Interviewer: The target is a type II toxin-antitoxin system RelE/ParE family toxin from Pedobacter: MPLTIVWTETAKETYIYVLDYLDEFWGKKHVNNFIKKTDKVFKLVASNPQMFHNIYENDSVRKGLLHKNCAFLYRISEENIELLAFWDTRQEPFL

The starting minibinder is: RKLPKSSKERRREVNRRQQQAANRMLRRLSGASPEEEDAILREFRNAVRQIFRDAREELAELAAQ

Structure prediction before any mutation:
Amino acid sequence: MPLTIVWTETAKETYIYVLDYLDEFWGKKHVNNFIKKTDKVFKLVASNPQMFHNIYENDSVRKGLLHKNCAFLYRISEENIELLAFWDTRQEPFL
Amino acid sequence: RKLPKSSKERRREVNRRQQQAANRMLRRLSGASPEEEDAILREFRNAVRQIFRDAREELAELAAQ
Repeated sequence: MPLTIVWTETAKETYIYVLDYLDEFWGKKHVNNFIKKTDKVFKLVASNPQMFHNIYENDSVRKGLLHKNCAFLYRISEENIELLAFWDTRQEPFL
Repeated sequence: RKLPKSSKERRREVNRRQQQAANRMLRRLSGASPEEEDAILREFRNAVRQIFRDAREELAELAAQ
């Protein structure tokens, strides 16, 4: 049974900033595509919580990739995947 | 005379500052206790908030010219 995705306040706020960044560079079309792709990743993580590696050996916190240029942190608990933070890792614009 | 930053330059600055904040967060999370994790994540959120506030203020100044 897939774990439940839970959004922390930090995750909500930082996700919005990633979307704002994408909108500024690429417009609403790219934002919509990003949301669709991230929803797929969230479903995969909910079904396979250990698909991304721990940040360090003894931590339940993991760093995943939503996009080749967007990272996020999540915490695994008994029933939940707790989304902790998002940020854009892009060093250069797509175009 | 210094030219105003382009839209692309402003986006690169936001990205650079986000990366710096994220790298700091990741370094501090290594070995952090659960209590420290919450504080570190809040600091990251606050840093990102400031980054975007600065960017919005800069855009507002340009629009007022």

Designer: Every structure and binding outcome here is predicted, not measured.

Interviewer: The first step is Q19S. The binder's Q19, in helix 1, rests against target T89. Does the substitution weaken or strengthen the grip?

Designer: Neither, the predicted grip is essentially unchanged. The smaller serine meets target Q91 instead, so this loop seems to accept different polar neighbours. The starting design remains the baseline.

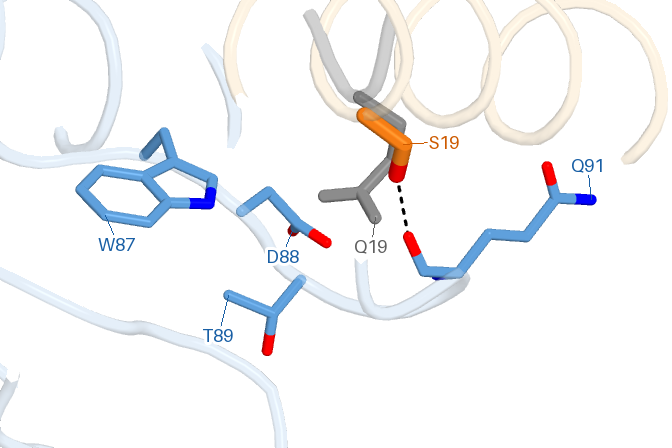
Q19S near target W87, D88, T89 and Q91, with the old side chain gray, the new one orange and target residues blue. Here and below, any dashes link polar atoms that lie close in one sampled model; the discussion ignores those that don't recur across predictions.

Interviewer: Next is A32L, at a binder loop position with no lasting target contact. True or false: variant and baseline bind about equally?

Designer: True, as modelled. Leucine finds no steady partner either, so its extra hydrophobic surface probably goes unused. We keep the alanine.

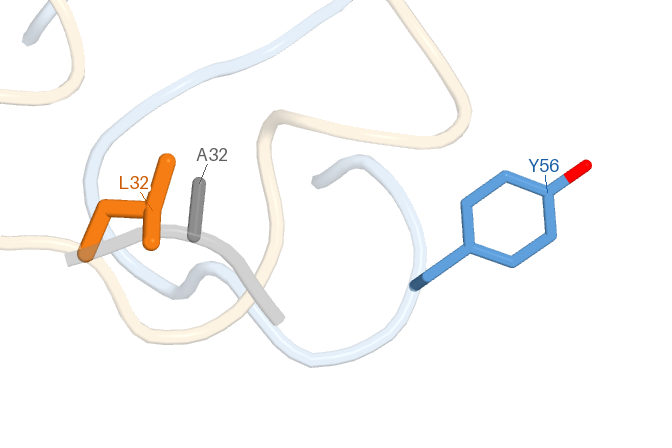
A32L, shown with target Y56.

Interviewer: In helix 2, the binder's F44 lies against target T14, A85 and W87. Is F44K a poorer binder than the baseline?

Designer: Yes, it is predicted to be far poorer, and the variant has no reliable placement on the target. Lysine probably fails because it puts a charge where an aromatic ring covered a largely nonpolar patch. F44 stays.

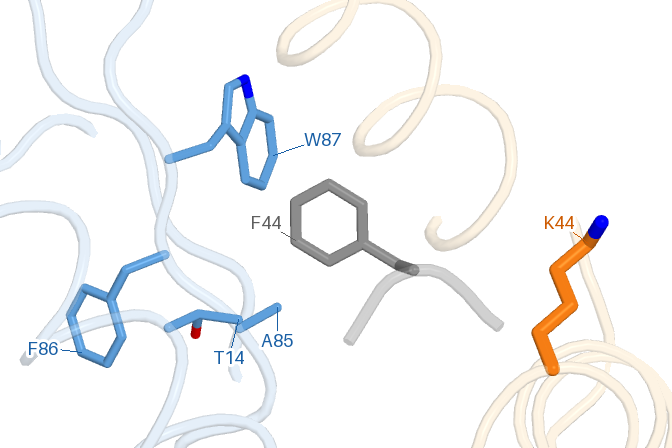
F44K laid onto the earlier design's pose, with target T14, A85, F86 and W87.

Interviewer: The binder's K8, early in helix 1, holds no steady contact. How does K8Q affect recognition of the target?

Designer: Computed recognition looks essentially the same, and we keep lysine. Glutamine makes no lasting contact either. Binder N15 loses its hydrogen bonds to target D88 and R90, which suggests those bonds are not essential.

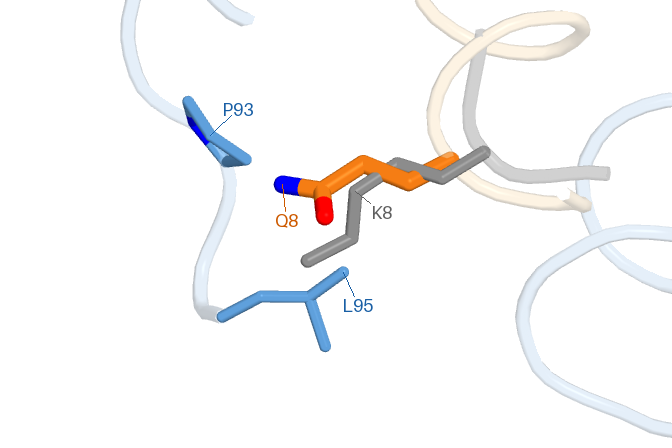
K8Q, shown with target P93 and L95.

Interviewer: Now L29F+G31I. The binder's L29, late in helix 1, touches target I55, while G31 in the following loop just grazes target Y56. Does the pair make the binder stick better?

Designer: No, predicted binding stays roughly where it was. F29 reaches target V61, L73 and L84, and its backbone hydrogen-bonds to N58, while I31 has no steady partner. There seems to be room for a ring, but the wider contact brings the pair no net benefit. Neither is kept.

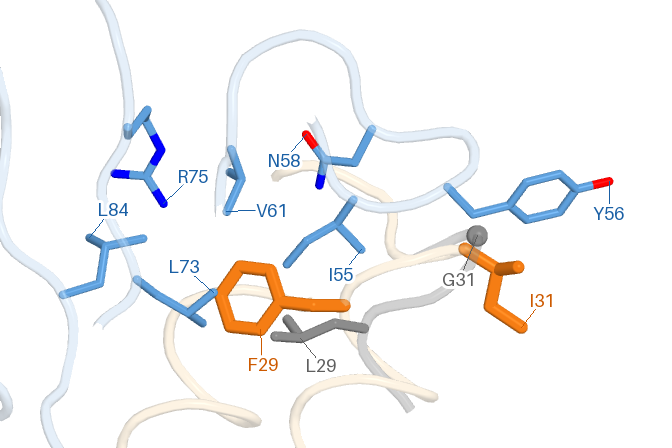
L29F+G31I, with target I55, Y56, N58, V61, L73, R75 and L84.

Interviewer: The binder's A22, in helix 1, sits against target W87. Rank A22R against the baseline: which binds more strongly?

Designer: The variant appears stronger in the prediction and becomes the baseline. R22 still lies on W87, and arginine's long chain and flat charged tip can suit an aromatic face. Further along, binder residues 29 to 31 gain hydrogen bonds to the target loop from Y56 to N58, while binder N15 loses its hold on D88 and R90. The benefit may therefore be partly indirect.

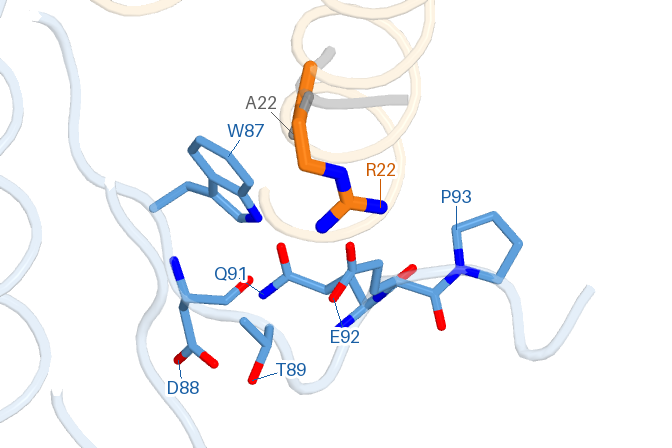
A22R, with target W87, D88, T89, Q91, E92 and P93.

Interviewer: Then comes Q19S+F44L. In this baseline, binder Q19 touches target Q91, and binder F44 touches target T14 and A85. Does the grip weaken or strengthen?

Designer: The predicted grip weakens greatly, and both are dropped. The binder shifts position, S19 meets target P93, and L44 has no steady contact. Binder M25 also comes away from target L73 and W87. Since Q19S alone was neutral earlier, I suspect leucine cannot fill the ring's space, though it is not tested alone.

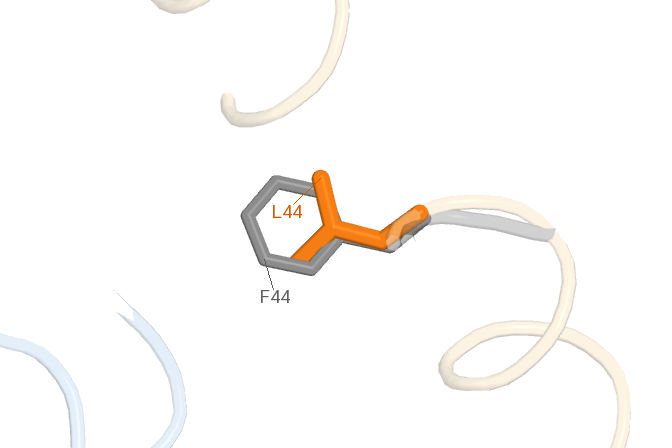
F44L, with the old binder laid onto the new pose and no target residue near enough to draw.

Interviewer: Consider N15L+F44Y. The binder's N15, in helix 1, only brushes target Y21, and F44 rests on target T14 and A85. True or false: this binds about as well as the baseline?

Designer: True, they are predicted to be about equal. L15 brushes target Y21 and Q91, and Y44 keeps T14 and A85, plausibly because it preserves the ring. One substitution could be masking the other's effect, however. The baseline still carries only A22R.

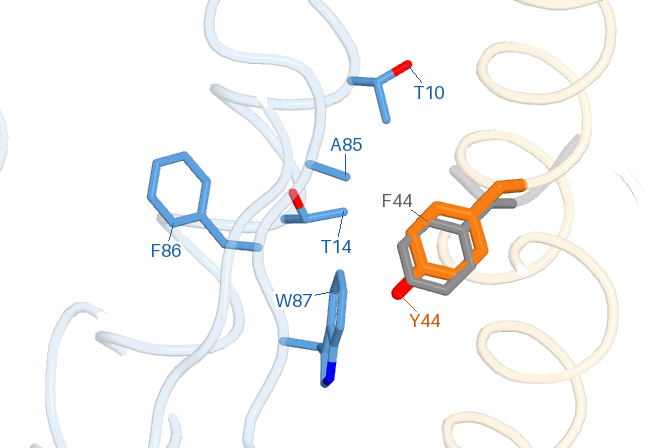
F44Y, with target T10, T14, A85, F86 and W87.

Interviewer: The binder's D38, in helix 2, forms a salt bridge with target R75. Is D38W a poorer binder?

Designer: Yes, far poorer by prediction. The salt bridge disappears, and tryptophan finds no stable contact to replace it. A small acid probably complements this arginine in a way a bulky neutral ring cannot. D38 stays.

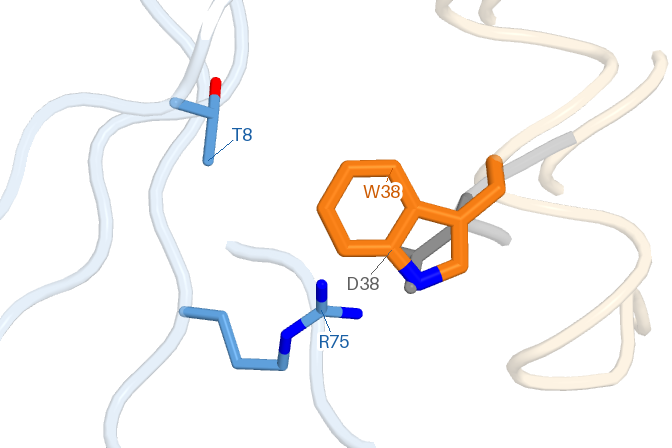
D38W, with target T8 and R75.

Interviewer: What does Q19R+P34R do to recognition? Binder Q19 touches target Q91, and binder P34, at the start of helix 2, has no lasting contact.

Designer: Predicted recognition improves, and both join A22R in the baseline. R19 rests on target T89. R34 forms a salt bridge with target E82 and lies against R75 despite their like charges. Binder R10 and R11 also gain contacts with target F25 and W26, respectively. The new bridge is a plausible contributor, but neither substitution can be credited separately.

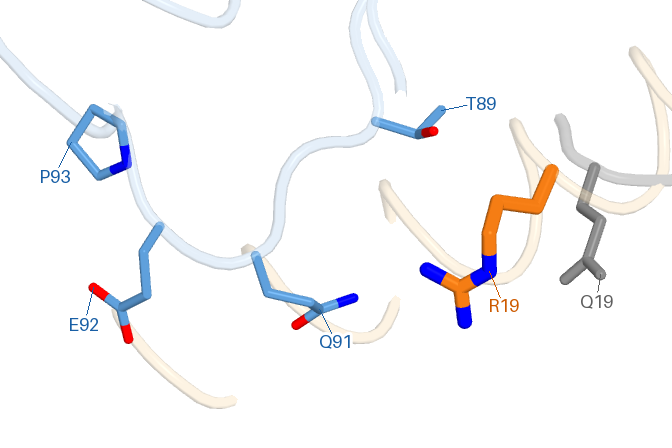
Q19R, with target T89, Q91, E92 and P93.

Interviewer: The binder's R45, in helix 2, lies along target T10, E13 and T14 and forms a salt bridge with E13. Does R45F make it stick better?

Designer: No, it makes modelled binding much worse. Phenylalanine touches target E9, T10 and E13 but cannot pair with a charge. The binder shifts, and its R10 and R11 lose their contacts with target F25, W26 and Q91. This acidic surface likely needs a positive partner, so we keep R45.

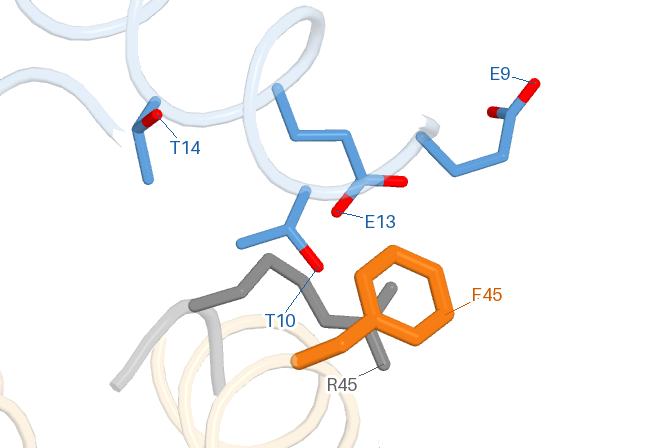
R45F, with target E9, T10, E13 and T14.

Interviewer: Now F44Y by itself, where binder F44 currently contacts target T14, A85 and W87. Which binds more strongly, variant or baseline?

Designer: The baseline does, in the prediction, so F44 stays. Tyrosine keeps T14 and A85 but not W87, and binder N15 and R19 leave target T89. The added hydroxyl may fit this patch less well. Its earlier neutral showing came alongside N15L, in a baseline that already lacked the W87 contact at this position, so its cost may depend on context.

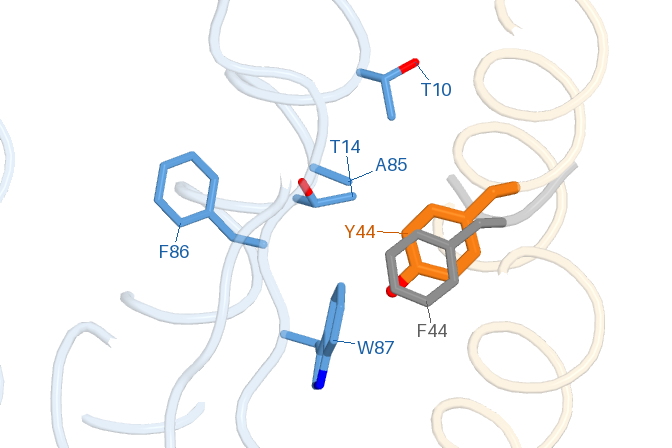
F44Y, with target T10, T14, A85, F86 and W87.

Interviewer: Take L3N+F52Y. Binder L3, in the opening loop, has no steady partner, while binder F52 in helix 2 lies on target Y17 and Y21. Is the grip weaker or stronger?

Designer: It is predicted to be weaker, so neither is kept. N3 makes no lasting contact. Y52 retains both tyrosines and adds a hydrogen bond to the backbone of Y17, yet binder R10 and R11 lose contacts with target F25, Y21 and Q91. An added hydrogen bond is no guarantee of a gain, and I cannot tell which substitution is responsible.

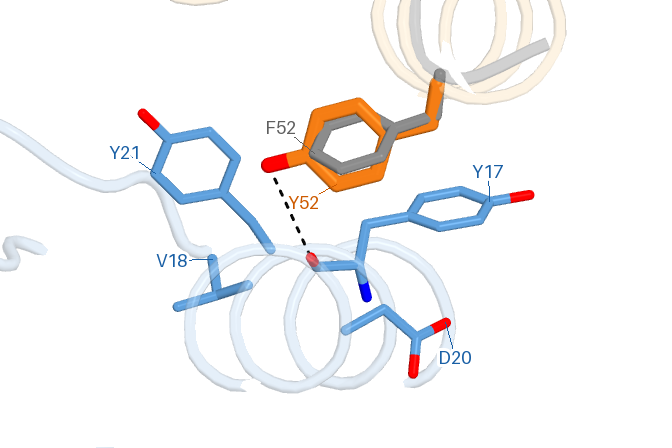
F52Y, with target Y17, V18, D20 and Y21.

Interviewer: Binder K8 still has no steady contact. True or false: K8R and the baseline bind about equally?

Designer: True, by prediction. Arginine preserves the charge and likewise finds no partner, which fits a position outside the main interface. The baseline is unchanged.

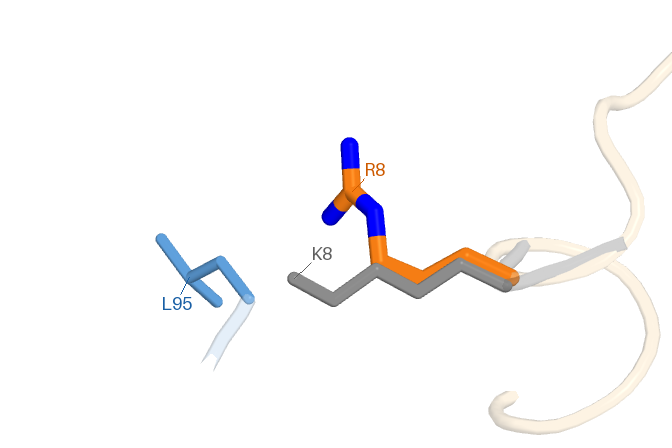
K8R, shown with target L95.

Interviewer: The binder's R11, in helix 1, lies against target Y21, F25 and W26 and hydrogen-bonds to the backbone of Q91. Is R11I a poorer binder?

Designer: Yes, it is expected to be poorer. Isoleucine keeps only F25, and binder V14 loses target Y21. The short, branched side chain probably cannot span the aromatic cluster, and it has no polar tip for the hydrogen bond. R11 stays.

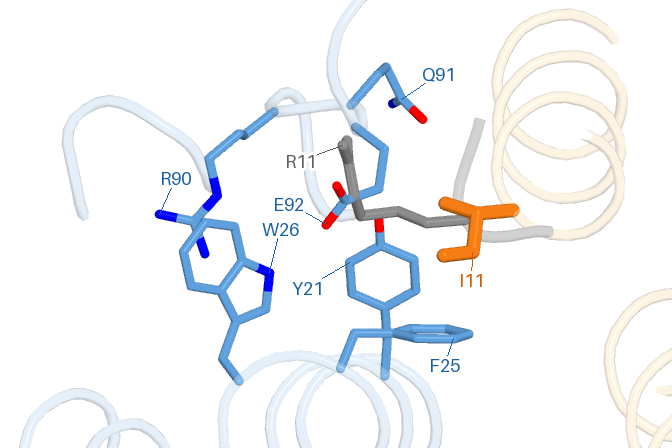
R11I, with target Y21, F25, W26, R90, Q91 and E92.

Interviewer: How does K8R+N15E affect recognition? Binder K8 has no lasting contact. Binder N15 now touches target Y21 and T89, and hydrogen-bonds to Y21 and the backbone of R90.

Designer: Recognition looks essentially the same in the model. R8 forms a salt bridge with target E92, while E15 keeps the hydrogen bond to Y21 and rests on R90. Binder R11 and V14 lose Y21, so gains and losses may cancel. Neither is adopted.

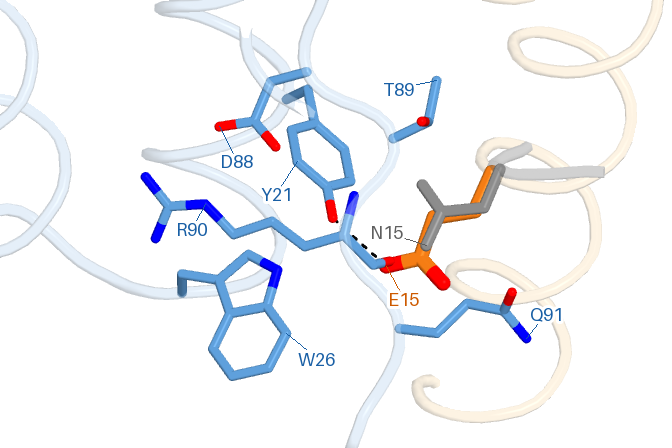
N15E, with target Y21, W26, D88, T89, R90 and Q91.

Interviewer: Which design comes out best overall?

Designer: The one carrying Q19R+A22R+P34R, which has a confidently modelled interface and is predicted to bind far better than the start: RKLPKSSKERRREVNRRQRQARNRMLRRLSGASREEEDAILREFRNAVRQIFRDAREELAELAAQ

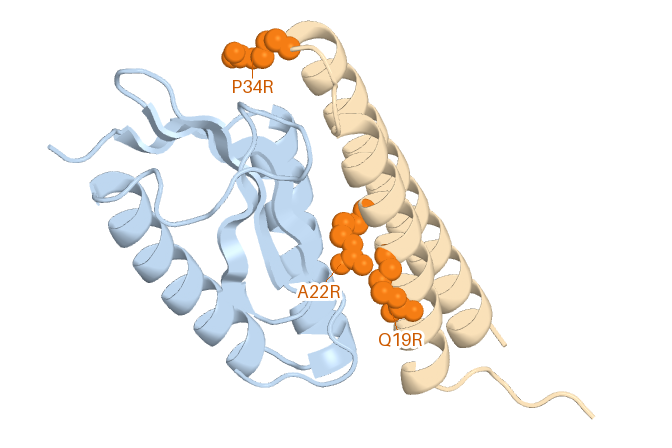
The final complex, with the target pale blue, the binder pale orange and side chains that differ from the start as orange spheres.

Interviewer: What does this target want from a binder?

Designer: The predictions favor a nonpolar centre bordered by well-placed charges. At binder position 44, phenylalanine best suits target T14, A85 and W87. Binder M25, L26, L29 and L41 cover the patch formed by target I55, L73, L84 and W87, while binder V48 and F52 meet target Y17, with F52 also reaching Y21.

Around that centre, they favor arginine at binder position 45 for target E13, an acid at 38 for target R75, and arginine at 11 for the aromatic cluster of target Y21, F25 and W26. Arginine also helps at 22, against target W87, and as a pair at 19 and 34, beside target T89 and E82.

They argue against lysine, and probably leucine, at binder position 44, where even tyrosine can cost something. They also disfavor trading the charged residues at 11, 38 or 45 for hydrophobic ones. Binder positions 8, 15 and 32 appear tolerant, but the substitutions tried there bring no predicted gain.